# Reading a nanobody interface on a bacterial MPN domain

The surface in question is a greasy patch with charged edges. Two helices and a loop of the target supply it: isoleucines and phenylalanines in the middle, arginine, lysine and aspartate around them. The binder that covers it is a nanobody, a single antibody domain that reaches its target mainly through three loops, CDR1, CDR2 and CDR3. The target is an MPN domain-containing protein from Lentisphaerota, possibly one domain of a longer protein. Every structure and every verdict on binding here comes from computation, not from an experiment, so whether any of these designs truly binds is unknown.

Target sequence: MNHQPWEEMMKLYVKEKSDLGYYASEPSSVFQEFKCLADADQESLWILGTNTKNKVKIKEMINLGGLDSCNVYPRIIFKRLIMTDCSAVIMIHNHPSGIPDPSNDDIRLTSIVKDGAKIFDIRLLDHIIVGENSYFSFREKNLI

Starting nanobody: EVQLVESGGGLVQAGGSLRLSCVASGIILGLYILAWYRQPPGNERDWVATILDELTFYADSVKGRFTVSRDNAKNTLYLQMNSLEPEDTATYYCWDVQLRIWGQGTLVTVSS

Predicted structure:
Amino acid sequence: MNHQPWEEMMKLYVKEKSDLGYYASEPSSVFQEFKCLADADQESLWILGTNTKNKVKIKEMINLGGLDSCNVYPRIIFKRLIMTDCSAVIMIHNHPSGIPDPSNDDIRLTSIVKDGAKIFDIRLLDHIIVGENSYFSFREKNLI
Amino acid sequence: EVQLVESGGGLVQAGGSLRLSCVASGIILGLYILAWYRQPPGNERDWVATILDELTFYADSVKGRFTVSRDNAKNTLYLQMNSLEPEDTATYYCWDVQLRIWGQGTLVTVSS
Repeated sequence: MNHQPWEEMMKLYVKEKSDLGYYASEPSSVFQEFKCLADADQESLWILGTNTKNKVKIKEMINLGGLDSCNVYPRIIFKRLIMTDCSAVIMIHNHPSGIPDPSNDDIRLTSIVKDGAKIFDIRLLDHIIVGENSYFSFREKNLI
Repeated sequence: EVQLVESGGGLVQAGGSLRLSCVASGIILGLYILAWYRQPPGNERDWVATILDELTFYADSVKGRFTVSRDNAKNTLYLQMNSLEPEDTATYYCWDVQLRIWGQGTLVTVSS
């Protein structure tokens, strides 16, 4: 069988979590939703797009691989949020190392998305980094 | 090296028009989000307009009077400003969301 390993792995995680009717309001509940990413051997970036009541409208992988500014284009993120009529976004990514502390690139990406979100009247609610049995929430640390 | 260079500012009477240009070098304009901001004298920079692919976005204060556009072949972002009011007096800046860089700005003065 010929597979695309990253596609198959992501399909398994996404298929079980495609109920878009749930509410994403607490960092710990978002972590539980994405906890399986801690087992992945690559970084990935996901977004949850929500309405004004934090009801999830979209759950999508934006990037597979490192999160430096050359690999993630805010244009793609905002196009998807706008086309699905989202008013807010949560970013989620994983650190295969198991350590959820943000890198400088993670901090920079968060700032870029926060600035872009203001332009489009979209709220960046949080950025959550998934590690082994733990997470880092930018909102809990007052970095958003 | 990435640079953003604004031009086209000047002195204009109320009701008049100007077209501003922002020439980008070192990037492919269509892969980035560039926006127009303005800084009135003694005030902070305020967002004015953005283009994202075919979509355009405007601050409420300029809707119907300003038009943002771009020419990807010239790697240039434009701001057409019509029906100018004295409250539009500001230094106008081009901003890239992803690289977080500003141009040097171009001054627009609208006299009554």

Residues are numbered sequentially along each chain, not by an antibody scheme.

In the starting model, the binder's I33 (CDR1) and L52 (CDR2) lie against the target's F120, with F57 (CDR2) close by over F120 and I82. The binder's D53 and E54 carry negative charge to the target's K79, and D53 also pairs with R75. In CDR3, Q98 hydrogen-bonds to the target's backbone at S69 and V72, while R100 forms a salt bridge with D115 but sits close to R108, which has the same charge.

Each mutant below is compared with the reference, meaning the best design so far. A mutant predicted to do better becomes the new reference; otherwise its replacements are dropped.

## CDR3 beside R108 and D115

The first mutant combines Y32D in CDR1, L55F in CDR2 and R100L in CDR3. It probably binds far less strongly than the reference. D32 touches nothing on the target, just like Y32, and F55 gains contact with the target's K79 and M83. At position 100, leucine still rests on I112, but the salt bridge to D115 is gone. A likely reason is that an uncharged, nonpolar side chain leaves D115 without a partner, though the three replacements are not separated.

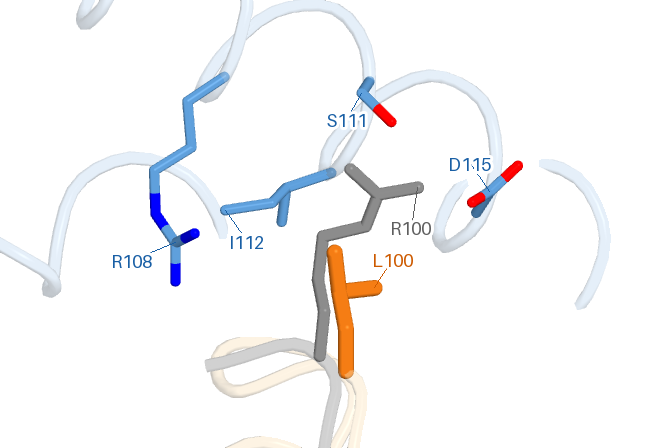
R100L in the binder, with the old side chain gray, the new one orange and the target's R108, S111, I112 and D115 in blue. These views use one predicted model apiece and draw its polar contacts as dashes; the text follows the consensus of the predictions, so the two can differ.

The next mutant carries F57V in CDR2 with V97L and R100Q in CDR3. Next to the reference, it is predicted to bind the target better. V57 keeps F120 but gives up I82, which L55 now covers. L97 settles against I112, D115 and G116, where V97 made only slight contact. Q100 stays on I112 and hydrogen-bonds to D115. Perhaps glutamine helps by serving D115 without setting a positive charge beside R108. The credit belongs to the trio, and all three replacements are carried forward.

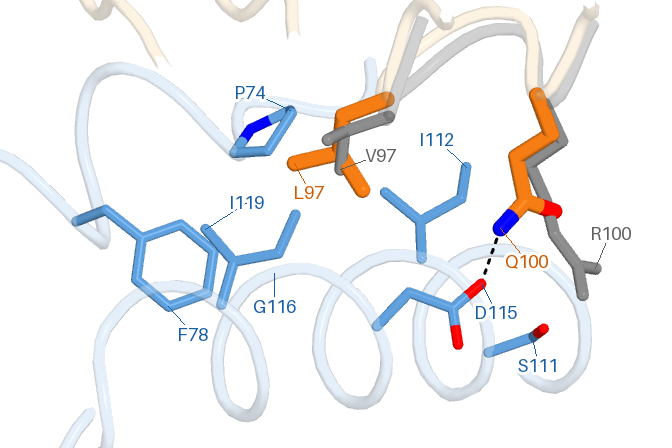
V97L and R100Q in the binder, near the target's P74, F78, I112, D115 and G116.

## The center of CDR2 and its neighbors

I33S, D53S and L55N come together in the next mutant. Their predicted outcome is a large loss of binding to the target. In the reference, I33 covers P74 and F120, D53 pairs with R75 and K79, and L55 lies on I82. The model of the mutant is too uncertain to say which contacts survive. The loss fits the chemistry: serine has no charge to offer R75 and K79, and two greasy side chains have become polar.

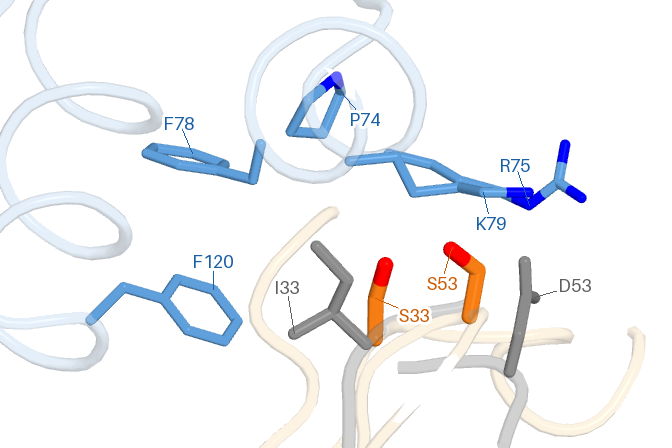
I33S and D53S laid onto the earlier design's pose, near the target's P74, R75, F78, K79 and F120.

Another mutant joins L52K in CDR2 to L97V and Q100D in CDR3. It probably binds far less strongly than the reference. L52 spans R75, F78, K79 and F120, L97 fills the space by I112, and Q100 hydrogen-bonds to D115. No reliable arrangement emerges for the mutant. Like charges may be to blame, since K52 would sit by R75 and K79, and D100 by D115.

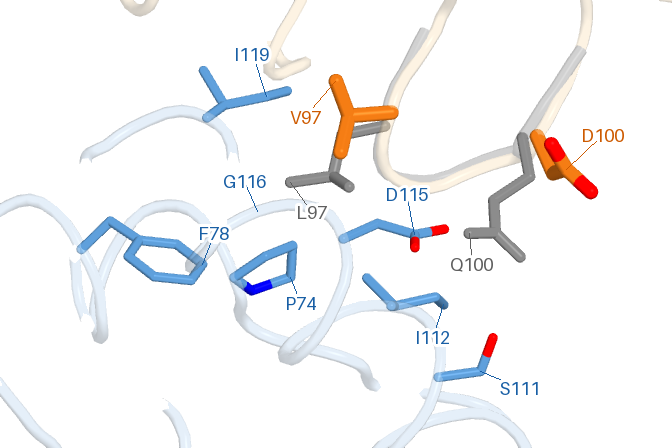
L97V and Q100D laid onto the earlier design's pose, near the target's F78, I112, D115 and G116.

Y32R, T50I and L55G make up the next mutant. Next to the reference, it is predicted to bind the target far worse. Y32 leans on R75, T50 touches I119 and F120, and L55 covers I82. The computed complex is again too unsure to read contact by contact. One plausible cost is the glycine, which has no side chain to cover I82; another is an arginine placed near R75.

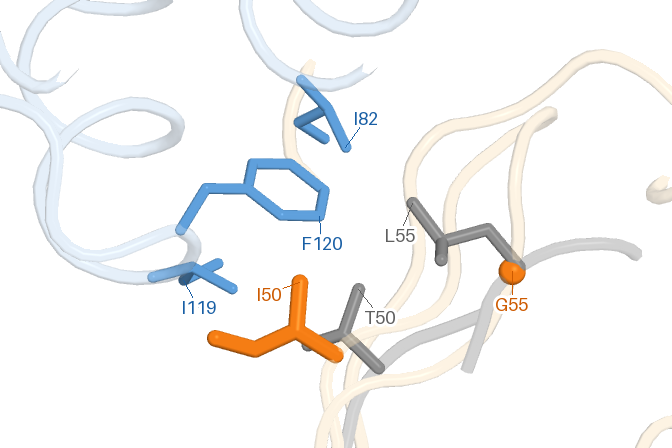
T50I and L55G laid onto the earlier design's pose, near the target's I82, I119 and F120.

## From CDR1 across to CDR3

The next mutant pairs Y32R with L52N and L97V. The predicted outcome is a large loss of binding to the target. All three positions touch the target in the reference: Y32 at R75, L52 across R75, F78, K79 and F120, and L97 at I112, D115 and G116. The mutant's own contacts cannot be trusted. Polar asparagine is probably a poor substitute for leucine between two phenylalanines, but its share of the loss is not isolated.

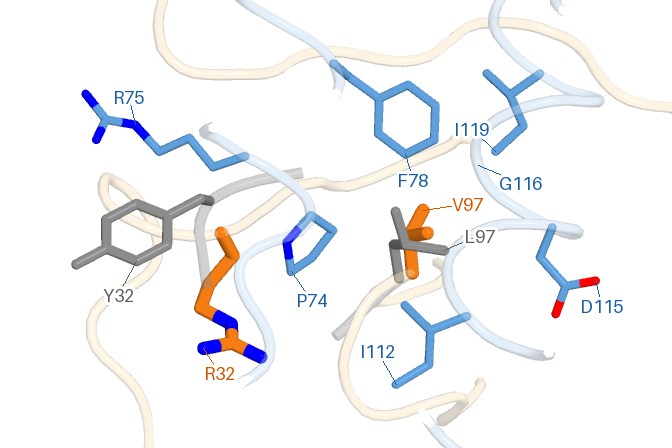
Y32R and L97V laid onto the earlier design's pose, near the target's P74, R75, F78, I112 and D115.

L97V and Q100N then appear as a pair, both in CDR3. This mutant probably binds far less strongly than the reference. L97 and Q100 share I112, and Q100 adds its hydrogen bond to D115. The model gives no dependable placement for V97 or N100. Both replacements are shorter than what they replace, so lost reach toward the helix is a reasonable inference.

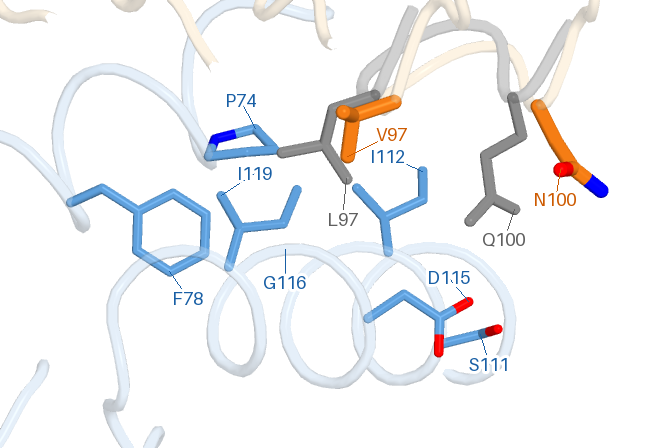
L97V and Q100N in the binder, near the target's I112, D115 and G116.

The next mutant swaps charge and polarity for other groups: D53N in CDR2 and Q98L in CDR3. Next to the reference, it is predicted to bind the target far worse. D53 holds salt bridges with R75 and K79, and Q98 rests on P74. What replaces those contacts is unclear, because the modelled pose is not reliable. Asparagine is close to aspartate in size but lacks its charge, which may matter beside two positive residues.

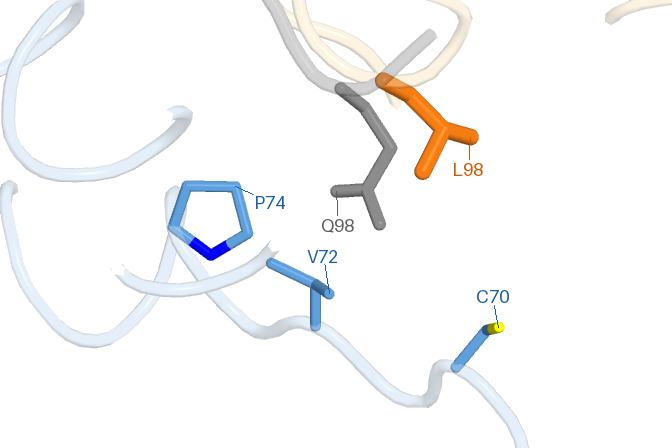
Q98L laid onto the earlier design's pose, near the target's C70, V72 and P74.

## The CDR1 edge near R75

L31N in CDR1 and E54D in CDR2 form the next mutant. The predicted outcome is a gain in binding to the target. L31 touches nothing in the reference, and N31 only grazes R75. Position 54 has no lasting contact with either residue. Elsewhere, L55 picks up F120 while Y32 lets go of R75. A polar side chain may suit the charged R75 better than leucine does, but these small changes do not fully explain the gain or divide the credit. Both replacements are kept.

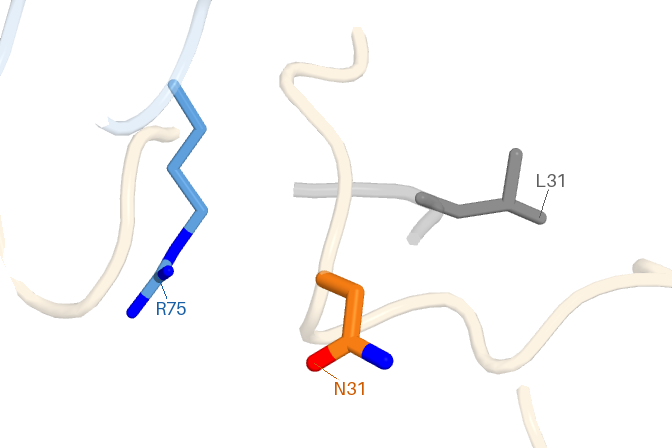
L31N in the binder, near the target's R75, with the old binder laid onto the new pose.

The next mutant changes CDR1 alone, with I28T and G30S. It probably binds about as strongly as the reference. Neither I28 nor T28 reaches the target, and S30 brushes R75 just as lightly as G30 does. With no contact altered, little change is what one would expect. The reference stays as it is.

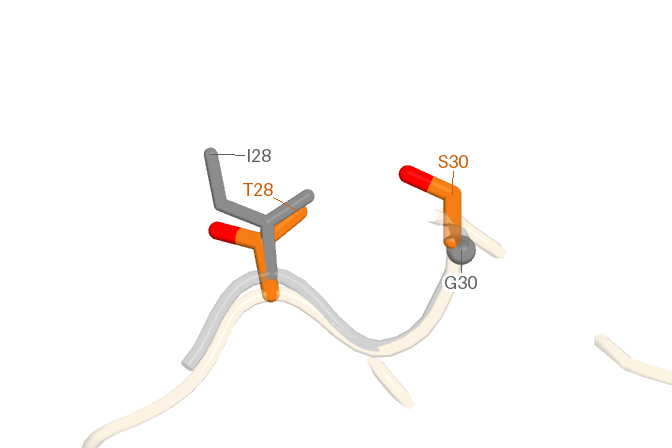
I28T and G30S in the binder's CDR1, with no target residue close enough to be drawn.

L29I, N31D and Q100N come next as a trio. Next to the reference, this mutant is predicted to bind the target worse. I29 is as remote from the target as L29, and D31 skims R75 much as N31 does. The visible change is in CDR3, where N100 loses both I112 and the hydrogen bond to D115. Asparagine is shorter than glutamine, which probably explains the lost contacts, if not necessarily the whole result.

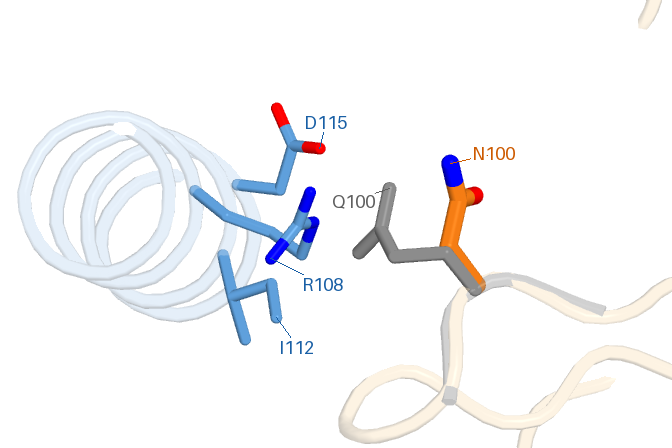
Q100N in the binder, near the target's R108, I112 and D115.

I28T returns in the next mutant, now with L55I in CDR2. The predicted outcome is no real change in binding to the target. T28 remains clear of the target. I55 keeps its hold on I82 but gives up F120. Leucine and isoleucine are equally greasy and alike in size, which may be why the swap costs little. Neither replacement is carried forward.

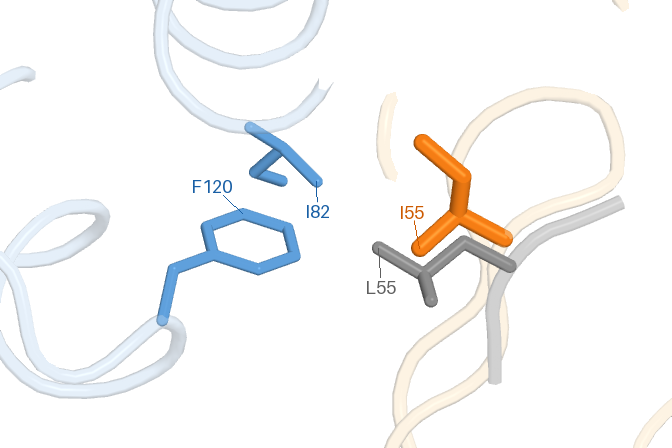
L55I in the binder, near the target's I82 and F120.

## The greasy middle, from I33 to L97

The next mutant alters three greasy residues at once: I33V, L52M and L55R. It probably binds far less strongly than the reference. I33 covers R75, F78 and F120, L52 lies on F78, K79 and F120, and L55 meets I82 and F120. The mutant's pose is too doubtful to show what remains. The harshest change is likely arginine at 55, a charge set against isoleucine and phenylalanine.

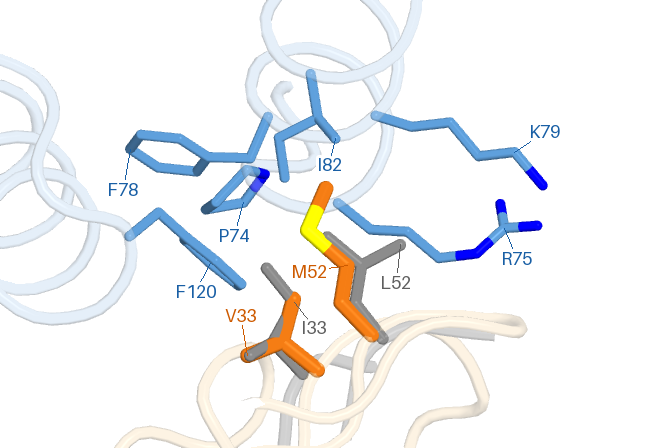
I33V and L52M laid onto the earlier design's pose, near the target's P74, R75, F78, K79 and F120.

G30S, L52M and L97D make the next mutant. Next to the reference, it is predicted to bind the target far worse. G30 hardly meets R75, while L52 and L97 both lie on F78, and L97 also reaches I112, D115 and G116. No trustworthy contacts can be read from the mutant. Aspartate at 97 would bring negative charge toward D115 and into greasy surroundings, a probable source of trouble.

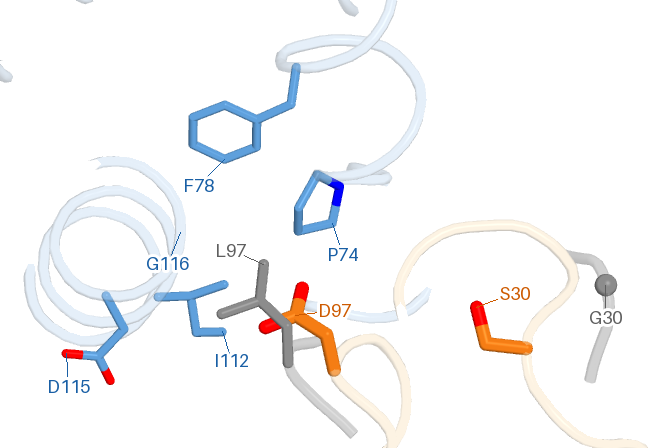
G30S and L97D laid onto the earlier design's pose, near the target's F78, I112, D115 and G116.

## CDR2 over I82, F120 and K79

I28T and L55I now come with a third replacement, L29I. The predicted outcome is a gain in binding to the target. T28 and I29 make no contact with it, and I55 holds I82 without F120. Since I28T and L55I together made no real difference on this same reference, the comparison points to L29I as what tips the result. The contacts do not show why. All three replacements join the reference.

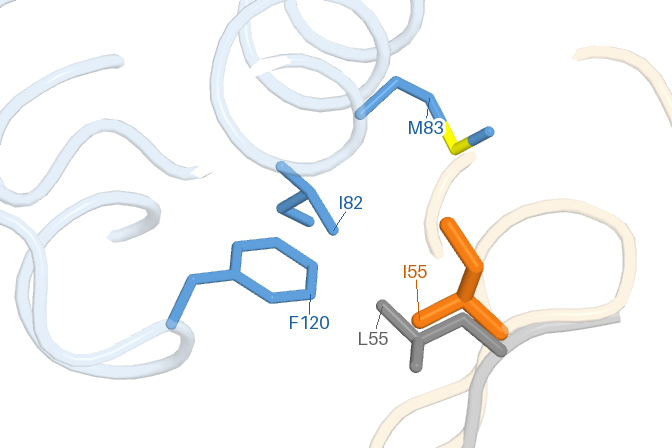
L55I in the binder, near the target's I82, M83 and F120.

The next mutant combines N31Y, L52V and D53Y. It probably binds far less strongly than the reference. Y31 gains a hydrogen bond from its backbone to R75, and Y53 hydrogen-bonds to R75 while resting on R75 and K79. Against that, V52 loses F78 and K79, Q100 slips off I112, and the salt bridges of D53 disappear. Tyrosine offers contact but no negative charge, which may be too little beside R75 and K79.

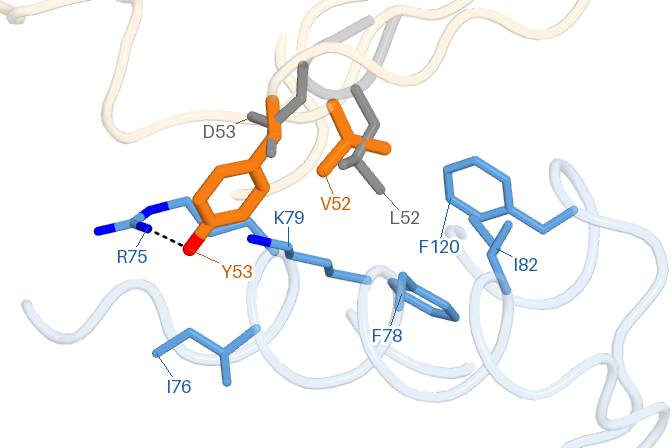
L52V and D53Y in the binder, near the target's R75, F78, K79 and F120.

N31L, D53H and I55L form another trio. Next to the reference, this mutant is predicted to bind the target far worse. L31 hydrogen-bonds to R75 through its backbone, and L55 covers F120 as well as I82. But H53 just grazes K79, both salt bridges are gone, and I33 loses F78. Leucine served at 31 and 55 in earlier references, so the missing charge at 53 is the likelier cause, though it was not tested alone.

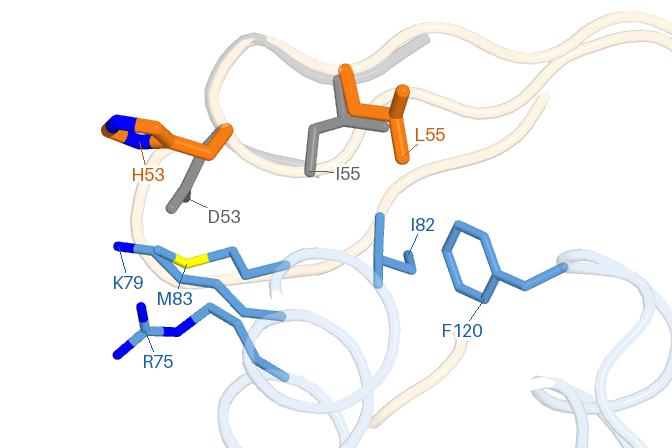
D53H and I55L in the binder, near the target's R75, K79, I82 and F120.

## The best design

The best design overall is the mutant that added I28T, L29I and L55I to the earlier gains. It is predicted to bind far better than the starting nanobody.

Best nanobody: EVQLVESGGGLVQAGGSLRLSCVASGITIGNYILAWYRQPPGNERDWVATILDDITVYADSVKGRFTVSRDNAKNTLYLQMNSLEPEDTATYYCWDLQLQIWGQGTLVTVSS

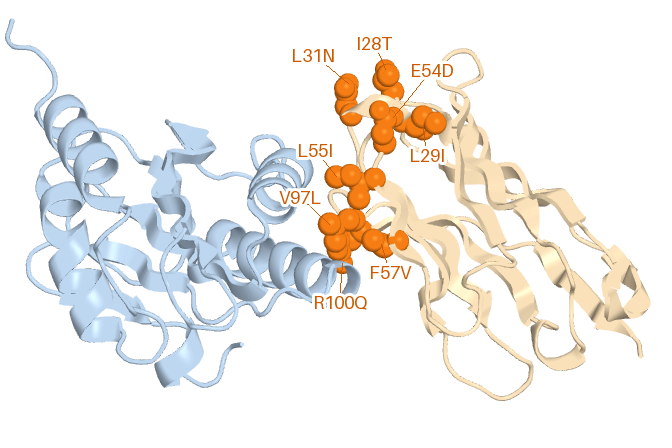
The whole complex, with the target pale blue, the binder pale orange and the side chains that differ from the start shown as orange spheres.

## What this target wants from a binder

The predictions favor a greasy core with charge placed precisely at its rim. The core is I33 and L52 against F78 and F120, helped by a greasy residue at 55 over I82. Every mutant that changed I33 or L52 fell far behind, even with valine or methionine, though always alongside other replacements. Position 55 accepts leucine or isoleucine; asparagine, glycine and arginine appeared only in mutants with large losses.

At 53, the predictions favor aspartate, which answers both R75 and K79. Serine, asparagine, tyrosine and histidine all came with large losses, never in isolation, so a negative charge here is a strong suggestion, not a proven need.

In CDR3, leucine at 97 fills the space by F78 and I112, and glutamine at 100 reaches I112 and D115. Valine or aspartate at 97, and leucine, aspartate or asparagine at 100, all appeared in weaker mutants. Q98 is best left alone on present evidence, as its one replacement came with a large loss shared with D53N.

Toward the edge, asparagine at 31 suits the surroundings of R75, while arginine at 32 is best avoided. Positions 28 and 29 deserve a look despite touching nothing: L29I seems to help for reasons the contacts do not reveal. Above all, the predictions advise against polar or charged side chains in the greasy middle, and against like charges beside R75, K79 or D115.